Nanobody design against a chagasin domain protein from Hyphomicrobiales

The starting design is a 121-residue nanobody (VHH) that lays its CDR3 along a strand of the target, a proteinase inhibitor I42 chagasin domain-containing protein from Hyphomicrobiales. All structures and effects on binding described here are computed predictions, and none is measured. Numbering is sequential along each chain and follows no antibody scheme.

Target (possibly one domain of the full protein): MALALAAPVARAQQAMRLAPGESRVLTFAENPSTGYTWAIDKAASQGLDIVAIEDLGHSRGADMPGAPGTRRWSLRALKPGHAEILFANRRPWERTPIETRRVVVDVAQ

Starting design: QVQLQESGGGLEQPGGSLRLSCATSGVLSGLKEVGWYRQAPGKQRELVATFIGEVNINYADFVEGRFTISRDNAKNTVYLQMNGLRPEDTAVYYCHALRRTGDPFVSDLYWGQGTQVTVSS

Predicted complex (target, then binder):
């Protein structure tokens, strides 16, 4: 028996709501000097056809020594639907990420 | 909604200069970020230079001191002075702006239409 929650808790996992054509940037903290980088886990994601996702790469933080960097992703809504995108922060040669982020997207009619 | 309009692109020789402008329809000082990305044919769009807030600036490593971003808040305009141009700088240059949404991990994203910079080989 699959125990399914009919809906996630809205406050903790609120869907990003977009109209077709709208874009957002997602910004995640990243320190690639340790080998850990963000990537999309396509196998654990769903509905990817309703969005265009562009990896905008790593950017250094503020122009200060020791400031953390970020990885950025643009997300553009293509068509109505529901997507769940799993981002994982891992070393590419290791299976287990140190961190994951699930992004829920609803694109309106 | 923020509208962005680039201008100033063109054809240059290696070692030449161009100045790009980006006029914004919104108040420039209220944006989370405003700056420049570029995209060469067949490549991913990449950061060139951006203001983070009003005074902090982030340059991509490939800039190597050749480009300078600046702004005029009274005109709601951001500039990219490009010196020492190289053929690998050939790309469409896009102005981008981020507006805060209340979620620190998510920003509203706006692009201009792009302006072509071509540096002859």
């Amino acid at each position: 028996m699959a125990l399914a929650l009919a809906a996630p808790v809205a406050r903790a996992q609120q869907a990003m709501r977009l109209a077709p054509g709208e874009s957002r940037v997602l910004t995640f903290a990243e320190n690639p000097s340790t080998g850990y980088t963000w990537a999309i886990d396509k196998a654990a994601s769903q509905g990817l056809d309703i969005v265009a996702i562009e990896d905008l790469g790593h950017s250094r933080g503020a122009d200060m020594p020791g400031a953390p960097g970020t990885r950025r992703w643009s997300l553009r809504a293509l068509k109505p639907g529901h997507a769940e995108i799993l981002f994982a922060n891992r070393r590419p040669w290791e299976r287990t990420p140190i961190e994951t982020r699930r992004v829920v997207v609803d694109v309106a009619q | 909604q923020v509208q962005l309009q680039e201008s100033g692109g063109g054809l240059e020789q290696p070692g030449g200069s161009l100045r790009l402008s980006c006029a914004t329809s919104g108040v420039l000082s209220g944006l989370k970020e405003v700056g420049w990305y570029r995209q060469a044919p067949g490549k991913q769009r990449e950061l060139v230079a951006t203001f983070i807030g009003e005074v902090n600036i982030n340059y991509a490593d490939f800039v190597e001191g050749r480009f300078t971003i600046s702004r005029d808040n009274a005109k709601n305009t951001v500039y990219l002075q490009m010196n020492g141009l190289r053929p690998e700088d050939t790309a469409v240059y896009y102005c981008h702006a981020l507006r805060r949404t209340g979620d620190p991990f998510v920003s509203d994203l706006y692009w201009g239409q792009g302006t072509q910079v071509t540096v002859s080989s």

In CDR3, binder F105, S107 and L109 make backbone hydrogen bonds with target T27, V25 and S23 respectively, much like neighboring strands in a sheet. Binder V106, D108 and L98 add side-chain contacts along the same stretch. Elsewhere, E33 in CDR1 pairs with target R72, and N58 in CDR2 reaches a target loop at R60. From the binder's framework, Y37 rests against target L56 and R45 forms a salt bridge with target E54.

Mutant 1. V106Y replaces a CDR3 valine that sits against target M16, R24 and L26. The mutant ranks worse than the starting design and is dropped. Tyrosine touches the same residues, so the contacts do not explain the loss, though its ring may fit less comfortably than a compact side chain.

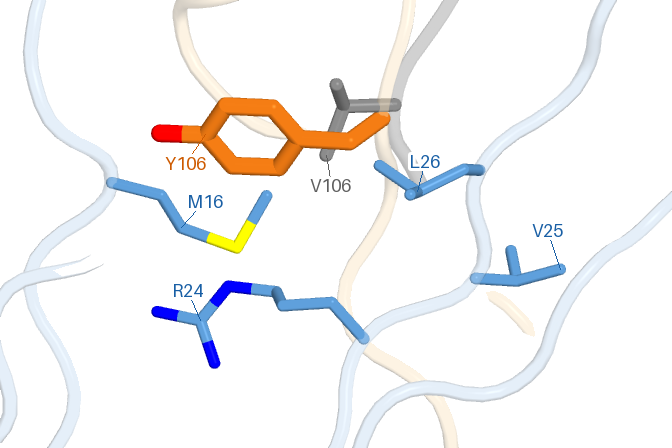
V106Y beside target M16, R24, V25 and L26, with the old side chain in gray, the new one in orange and target residues in blue, as in all close-ups. Throughout, dashed lines are the polar contacts of just the one model drawn; the text goes by what most predictions agree on, which may be fewer bonds.

Mutant 2. N58E puts a negative charge in CDR2, where asparagine hydrogen-bonds to the backbone of target R60. Predicted binding is about the same, and the starting design remains the running best. Glutamate keeps that bond, adds others to target S59 and the G61 backbone, and lies against S59 and R60, while binder I52 meets target G61. The cost of burying a charge may offset these gains.

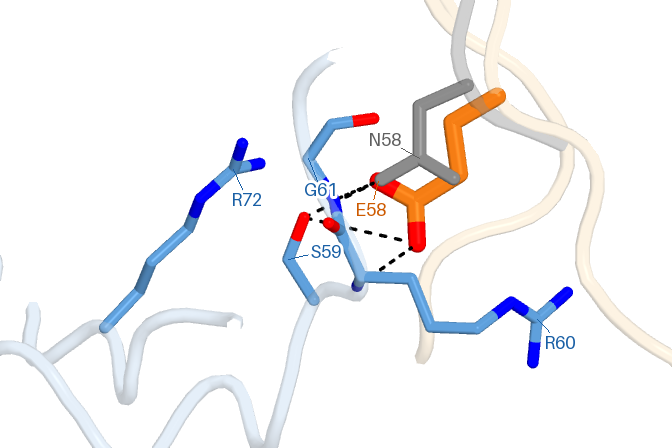
N58E with target S59, R60, G61 and R72.

Mutant 3. S107K lengthens a CDR3 residue whose backbone pairs with target V25. The predicted effect is neutral, so the substitution is not kept. Lysine preserves the pairing and leans on V25, while binder N58 loses its bond to target R60. A bond between backbones can plausibly survive this change because it does not use the side chain.

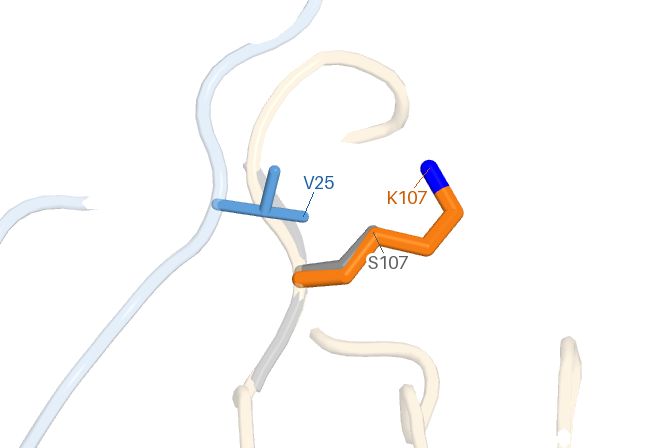
S107K with target V25.

Mutant 4. N58K gives a positive charge to the asparagine position that bonds to the target R60 backbone. This mutant is expected to be a stronger binder and becomes the running best. Lysine retains the bond and lays its chain against target S59. That packing may help, but glutamate also reaches S59 without a gain, so the contacts leave the advantage largely unexplained.

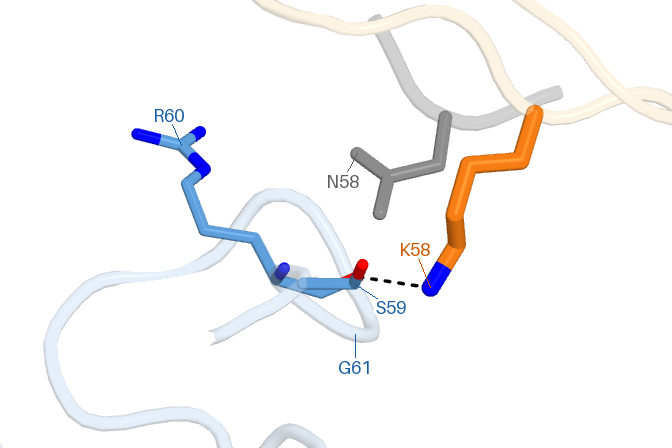
N58K with target S59, R60 and G61.

Mutant 5. L109F enlarges the CDR3 leucine that pairs with the backbone of target S23 and nestles among S23, R24 and S74. The mutant is far less likely to bind, by the model, and is discarded. It has no reliable placement on the target, so there are no new contacts to read. A rigid ring is probably too bulky for this end of the paired strand.

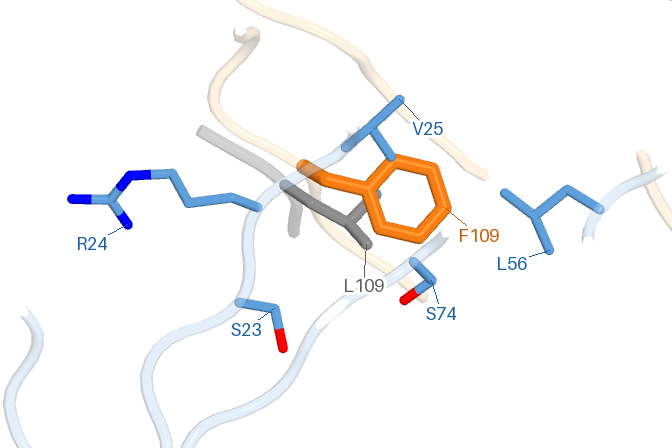
L109F with target S23, R24, V25, L56 and S74.

Mutant 6. D108A removes a CDR3 aspartate that lies against target R24 and forms a salt bridge with it. The predicted effect is positive, and the running best now carries N58K and D108A. Alanine only grazes target S23 and R24. An exposed salt bridge often repays little of the cost of stripping water from its charges, and alanine may also suit a strand better than aspartate does.

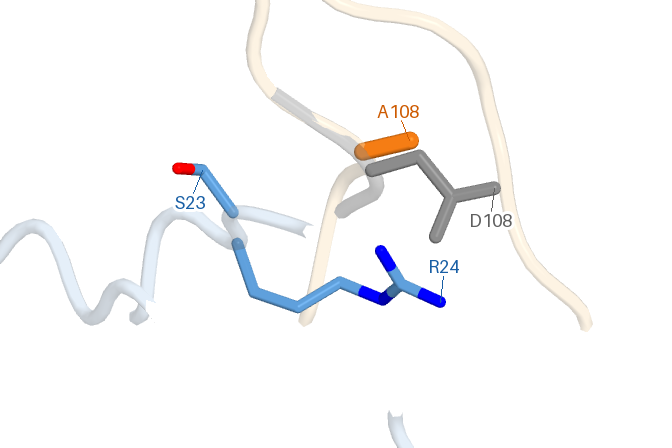
D108A with target S23 and R24.

Mutant 7. L109V shortens the leucine that touches target S23, R24 and S74 and pairs with the S23 backbone. It is predicted to bind worse than the running best and is set aside. Valine touches target S23, R24 and V25, but loses both S74 and the backbone bond. Taken with the phenylalanine result, this suggests that the site needs leucine's reach without added bulk.

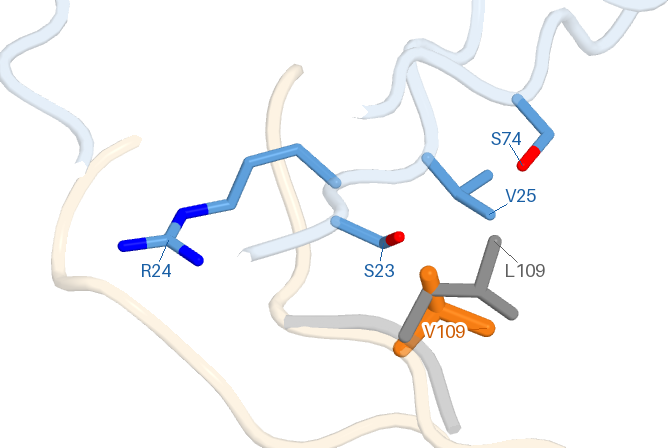
L109V with target S23, R24, V25 and S74.

Mutant 8. N56G, K58E and F105D are made together. Binder N56 has no persistent target contact, K58 bonds to the target R60 backbone, and F105 pairs with the target T27 backbone. The combination ranks level with the running best and is not carried forward. G56 brushes target A62, E58 bonds to target S59, R60 and G61, and binder I52 settles against G61 and A62. D105 keeps the pairing, adds a further bond to T27 and forms a salt bridge with target R101. The extra polar contacts bring no net predicted gain, and individual effects could be cancelling.

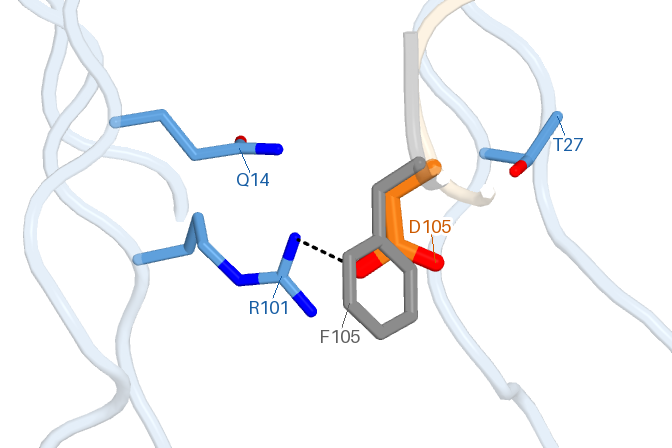
F105D, one substitution in this mutant, with target Q14, T27 and R101.

Mutant 9. F105D is now made alone, at the residue whose backbone pairs with target T27. Predicted binding is essentially unchanged, and the running best keeps F105. Aspartate holds the pairing and again bridges to target R101. The backbone bond seems to count for more here than the side chain does.

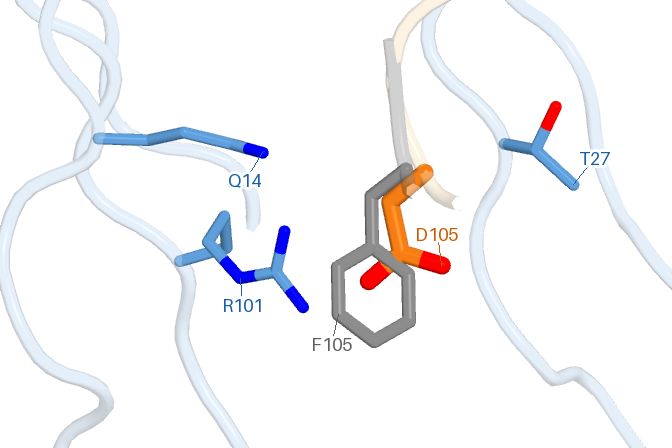
F105D with target Q14, T27 and R101.

Mutant 10. V106Q puts a polar side chain in place of the valine that touches target M16, R24 and L26. The mutant is expected to be a weaker binder, so valine stays. Glutamine still meets M16 and hydrogen-bonds to R24, but no longer packs against R24 or L26. Tyrosine and glutamine are both longer and more polar than valine, which suggests that this patch prefers a small hydrophobic residue.

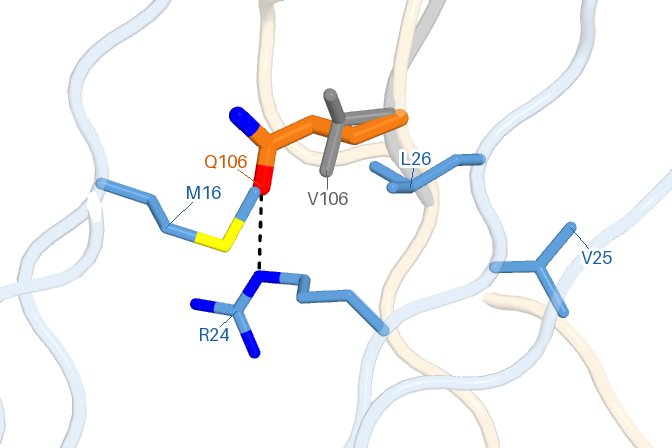
V106Q with target M16, R24, V25 and L26.

Mutant 11. S107L places a branched hydrophobic side chain on the residue paired with target V25. It ranks far worse and is dropped. Leucine keeps the backbone pairing and touches target T27, to which binder F105 gains a bond. However, the nanobody shifts, separating binder Y37 from target L56 and binder R45 from target E54. Since lysine is tolerated here on the starting design, length alone is an unlikely cause. Leucine's branching may push the binder off its framework contacts.

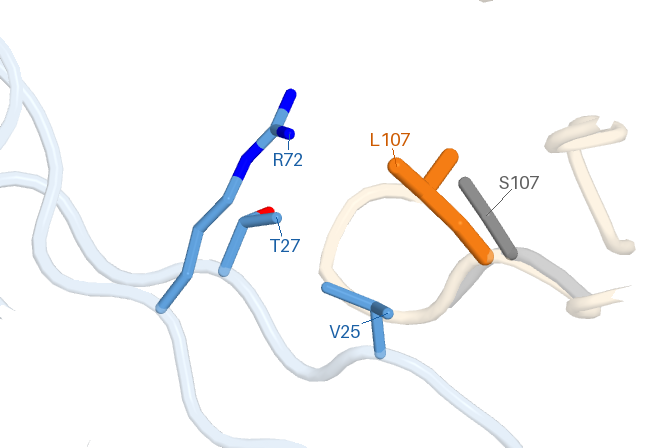
S107L with target V25, T27 and R72.

Mutant 12. T101R, S107P and A108S all fall in CDR3. Binder T101 lightly touches target R24, S107 pairs with target V25, and A108 grazes target S23 and R24. The predicted effect is strongly negative, and none of them is kept. The nanobody docks differently, with binder R101 bridging to target E54, touching L56 and lying near the like charge of R72. Binder S108 bonds to target R71, and P107 has no lasting contact. Proline lacks the backbone NH used in strand pairing, which makes it a plausible cause, but its effect is not isolated.

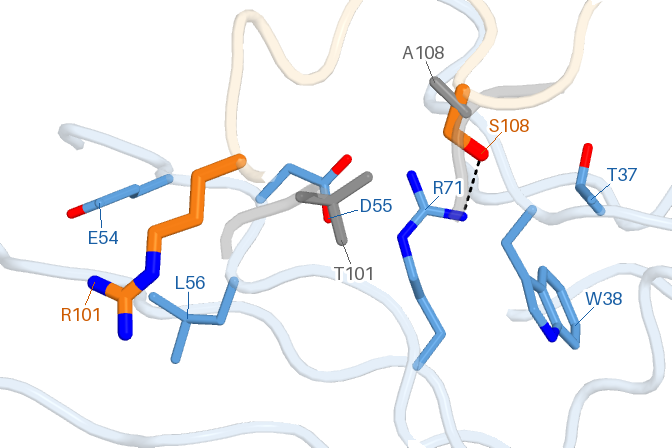
T101R and A108S, with the earlier binder overlaid on the mutant's pose, beside target T37, W38, E54, D55, L56 and R71.

Mutant 13. F105V trades the ring for a small branched side chain at the position paired with target T27. By the model, the mutant is about as likely to bind as the running best, which stays as it is. Valine maintains the pairing and touches target F28. As with aspartate, the preserved backbone bond probably explains the tolerance.

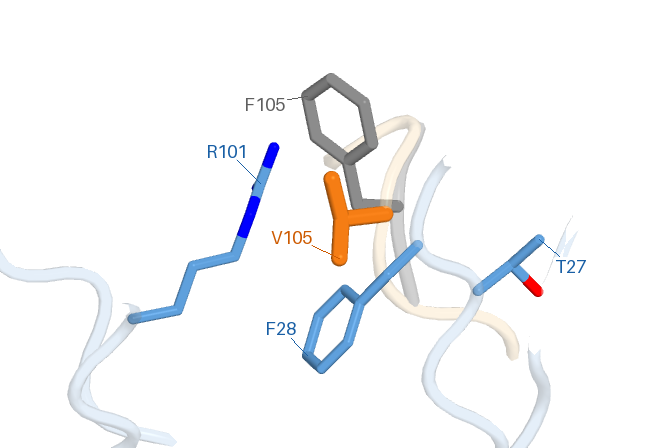
F105V with target T27, F28 and R101.

Mutant 14. N56S shortens a CDR2 residue that has no consistent contact with the target. It ranks about the same and is not retained. Serine makes no regular contact either, so the swap likely has little to act on.

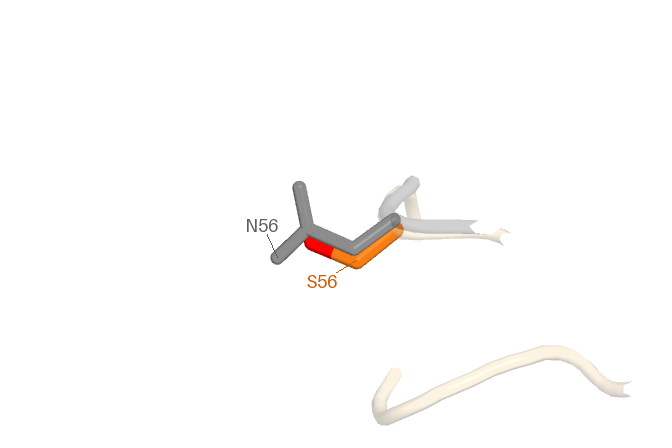
N56S, with no target residue near enough to be drawn.

Mutant 15. G30S, K58E and L98F change one residue in each CDR. Binder G30 makes no stable target contact, K58 bonds to the target R60 backbone, and L98 rests on target V25. The mutant is predicted to bind better and becomes the running best, keeping D108A as well. S30 stays clear of the target, E58 bonds to target S59 and the backbones of R60 and G61, and F98 spans target V25 and R72. Binder Y37 gains a hydrogen bond to target R72, the backbone of binder Y59 bonds to target R60, and binder I52 meets target G61. Fuller packing around R72 and a closer hold on the loop may both help, but no single substitution can be credited.

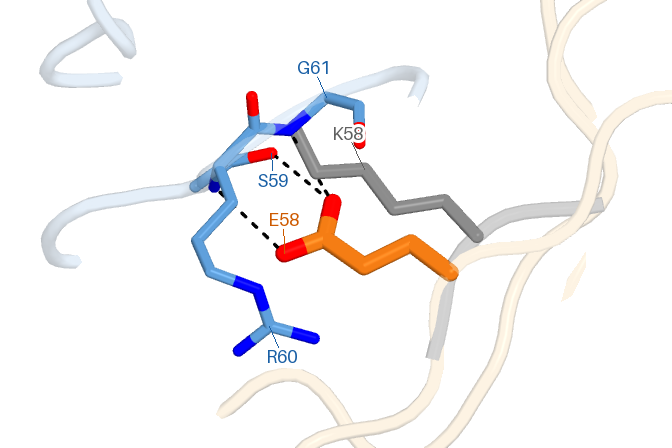
K58E, one substitution in this mutant, with target S59, R60 and G61.

Mutant 16. Y59L, F98L and F105L turn aromatic residues into leucines. Binder Y59 bonds through its backbone to target R60, F98 covers target V25 and R72, and F105 pairs with target T27 and leans on target R101. The predicted effect is negative, and the running best is unchanged. The backbone bonds survive, but L98 no longer reaches R72, L105 leaves R101, and binder Y37 loses its bond to R72. Given the earlier tolerance at position 105, the thinner contact around R72 is a reasonable suspect, though the substitutions are not separated.

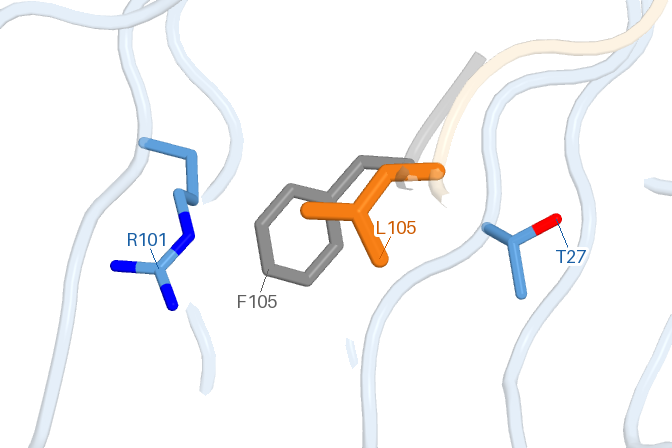
F105L, one substitution in this mutant, with target T27 and R101.

Mutant 17. E33Q removes the charge from the CDR1 glutamate that forms a salt bridge with target R72. The mutant is expected to be a far weaker binder and is discarded. No dependable binding arrangement emerges. Glutamine is nearly the same size as glutamate, so the lost charge is the likely cause.

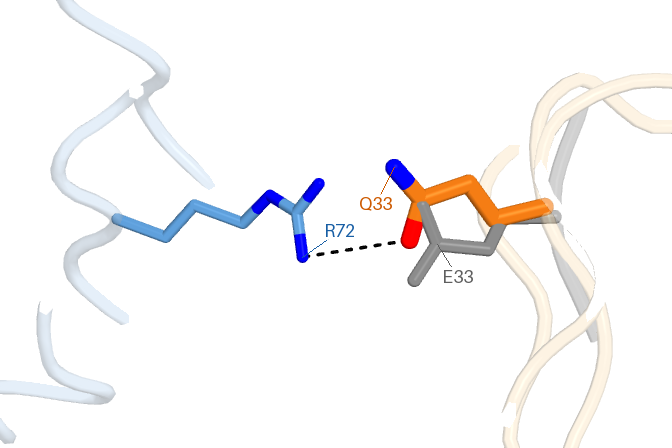
E33Q with target R72.

The best design overall is mutant 15, which differs from the start by G30S, N58E, L98F and D108A. It ranks far better than the starting design, and its interface is predicted with confidence. In this complex, binder D61 also forms a salt bridge with target R60, binder N56 touches target A62, and binder W111 joins Y37 against target L56.

Final design: QVQLQESGGGLEQPGGSLRLSCATSGVLSSLKEVGWYRQAPGKQRELVATFIGEVNIEYADFVEGRFTISRDNAKNTVYLQMNGLRPEDTAVYYCHAFRRTGDPFVSALYWGQGTQVTVSS

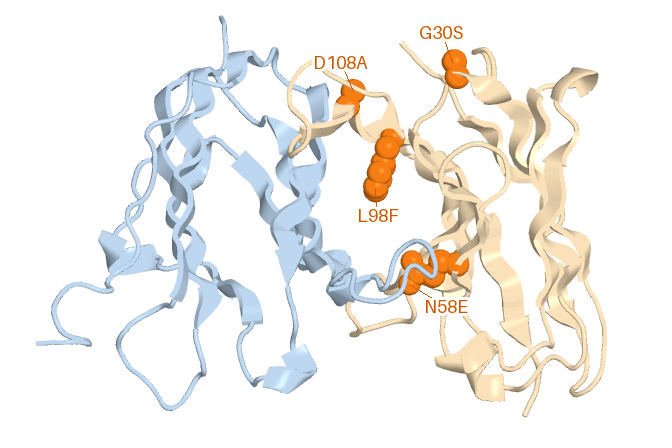
The whole final complex, with the target in pale blue, the binder in pale orange and the side chains that differ from the start as orange spheres.

Against this target, the predictions favor a CDR3 that pairs backbone to backbone with target S23, V25 and T27. Along that strand they favor compact, hydrophobic valine at binder position 106, leucine at 109, and alanine over aspartate at 108. Position 107 accepts serine or lysine, while 105 accepts phenylalanine, valine or aspartate.

Away from the strand, the predictions favor a negative charge at binder position 33, facing target R72. The best design also surrounds that arginine with Y37 and F98, although the ring at 98 is never tested alone. It keeps binder Y37 and R45 on target L56 and E54. Both lysine and glutamate at binder position 58 can hold the target loop at R60, with no consistent preference for charge.

The changes to avoid, by the model, are neutralizing binder E33, longer polar side chains at 106, a ring or a shorter branch at 109, and leucine or probably proline at 107. Added salt bridges and hydrogen bonds do not reliably improve predicted binding, so each is best judged by whether the strand pairing and overall pose survive.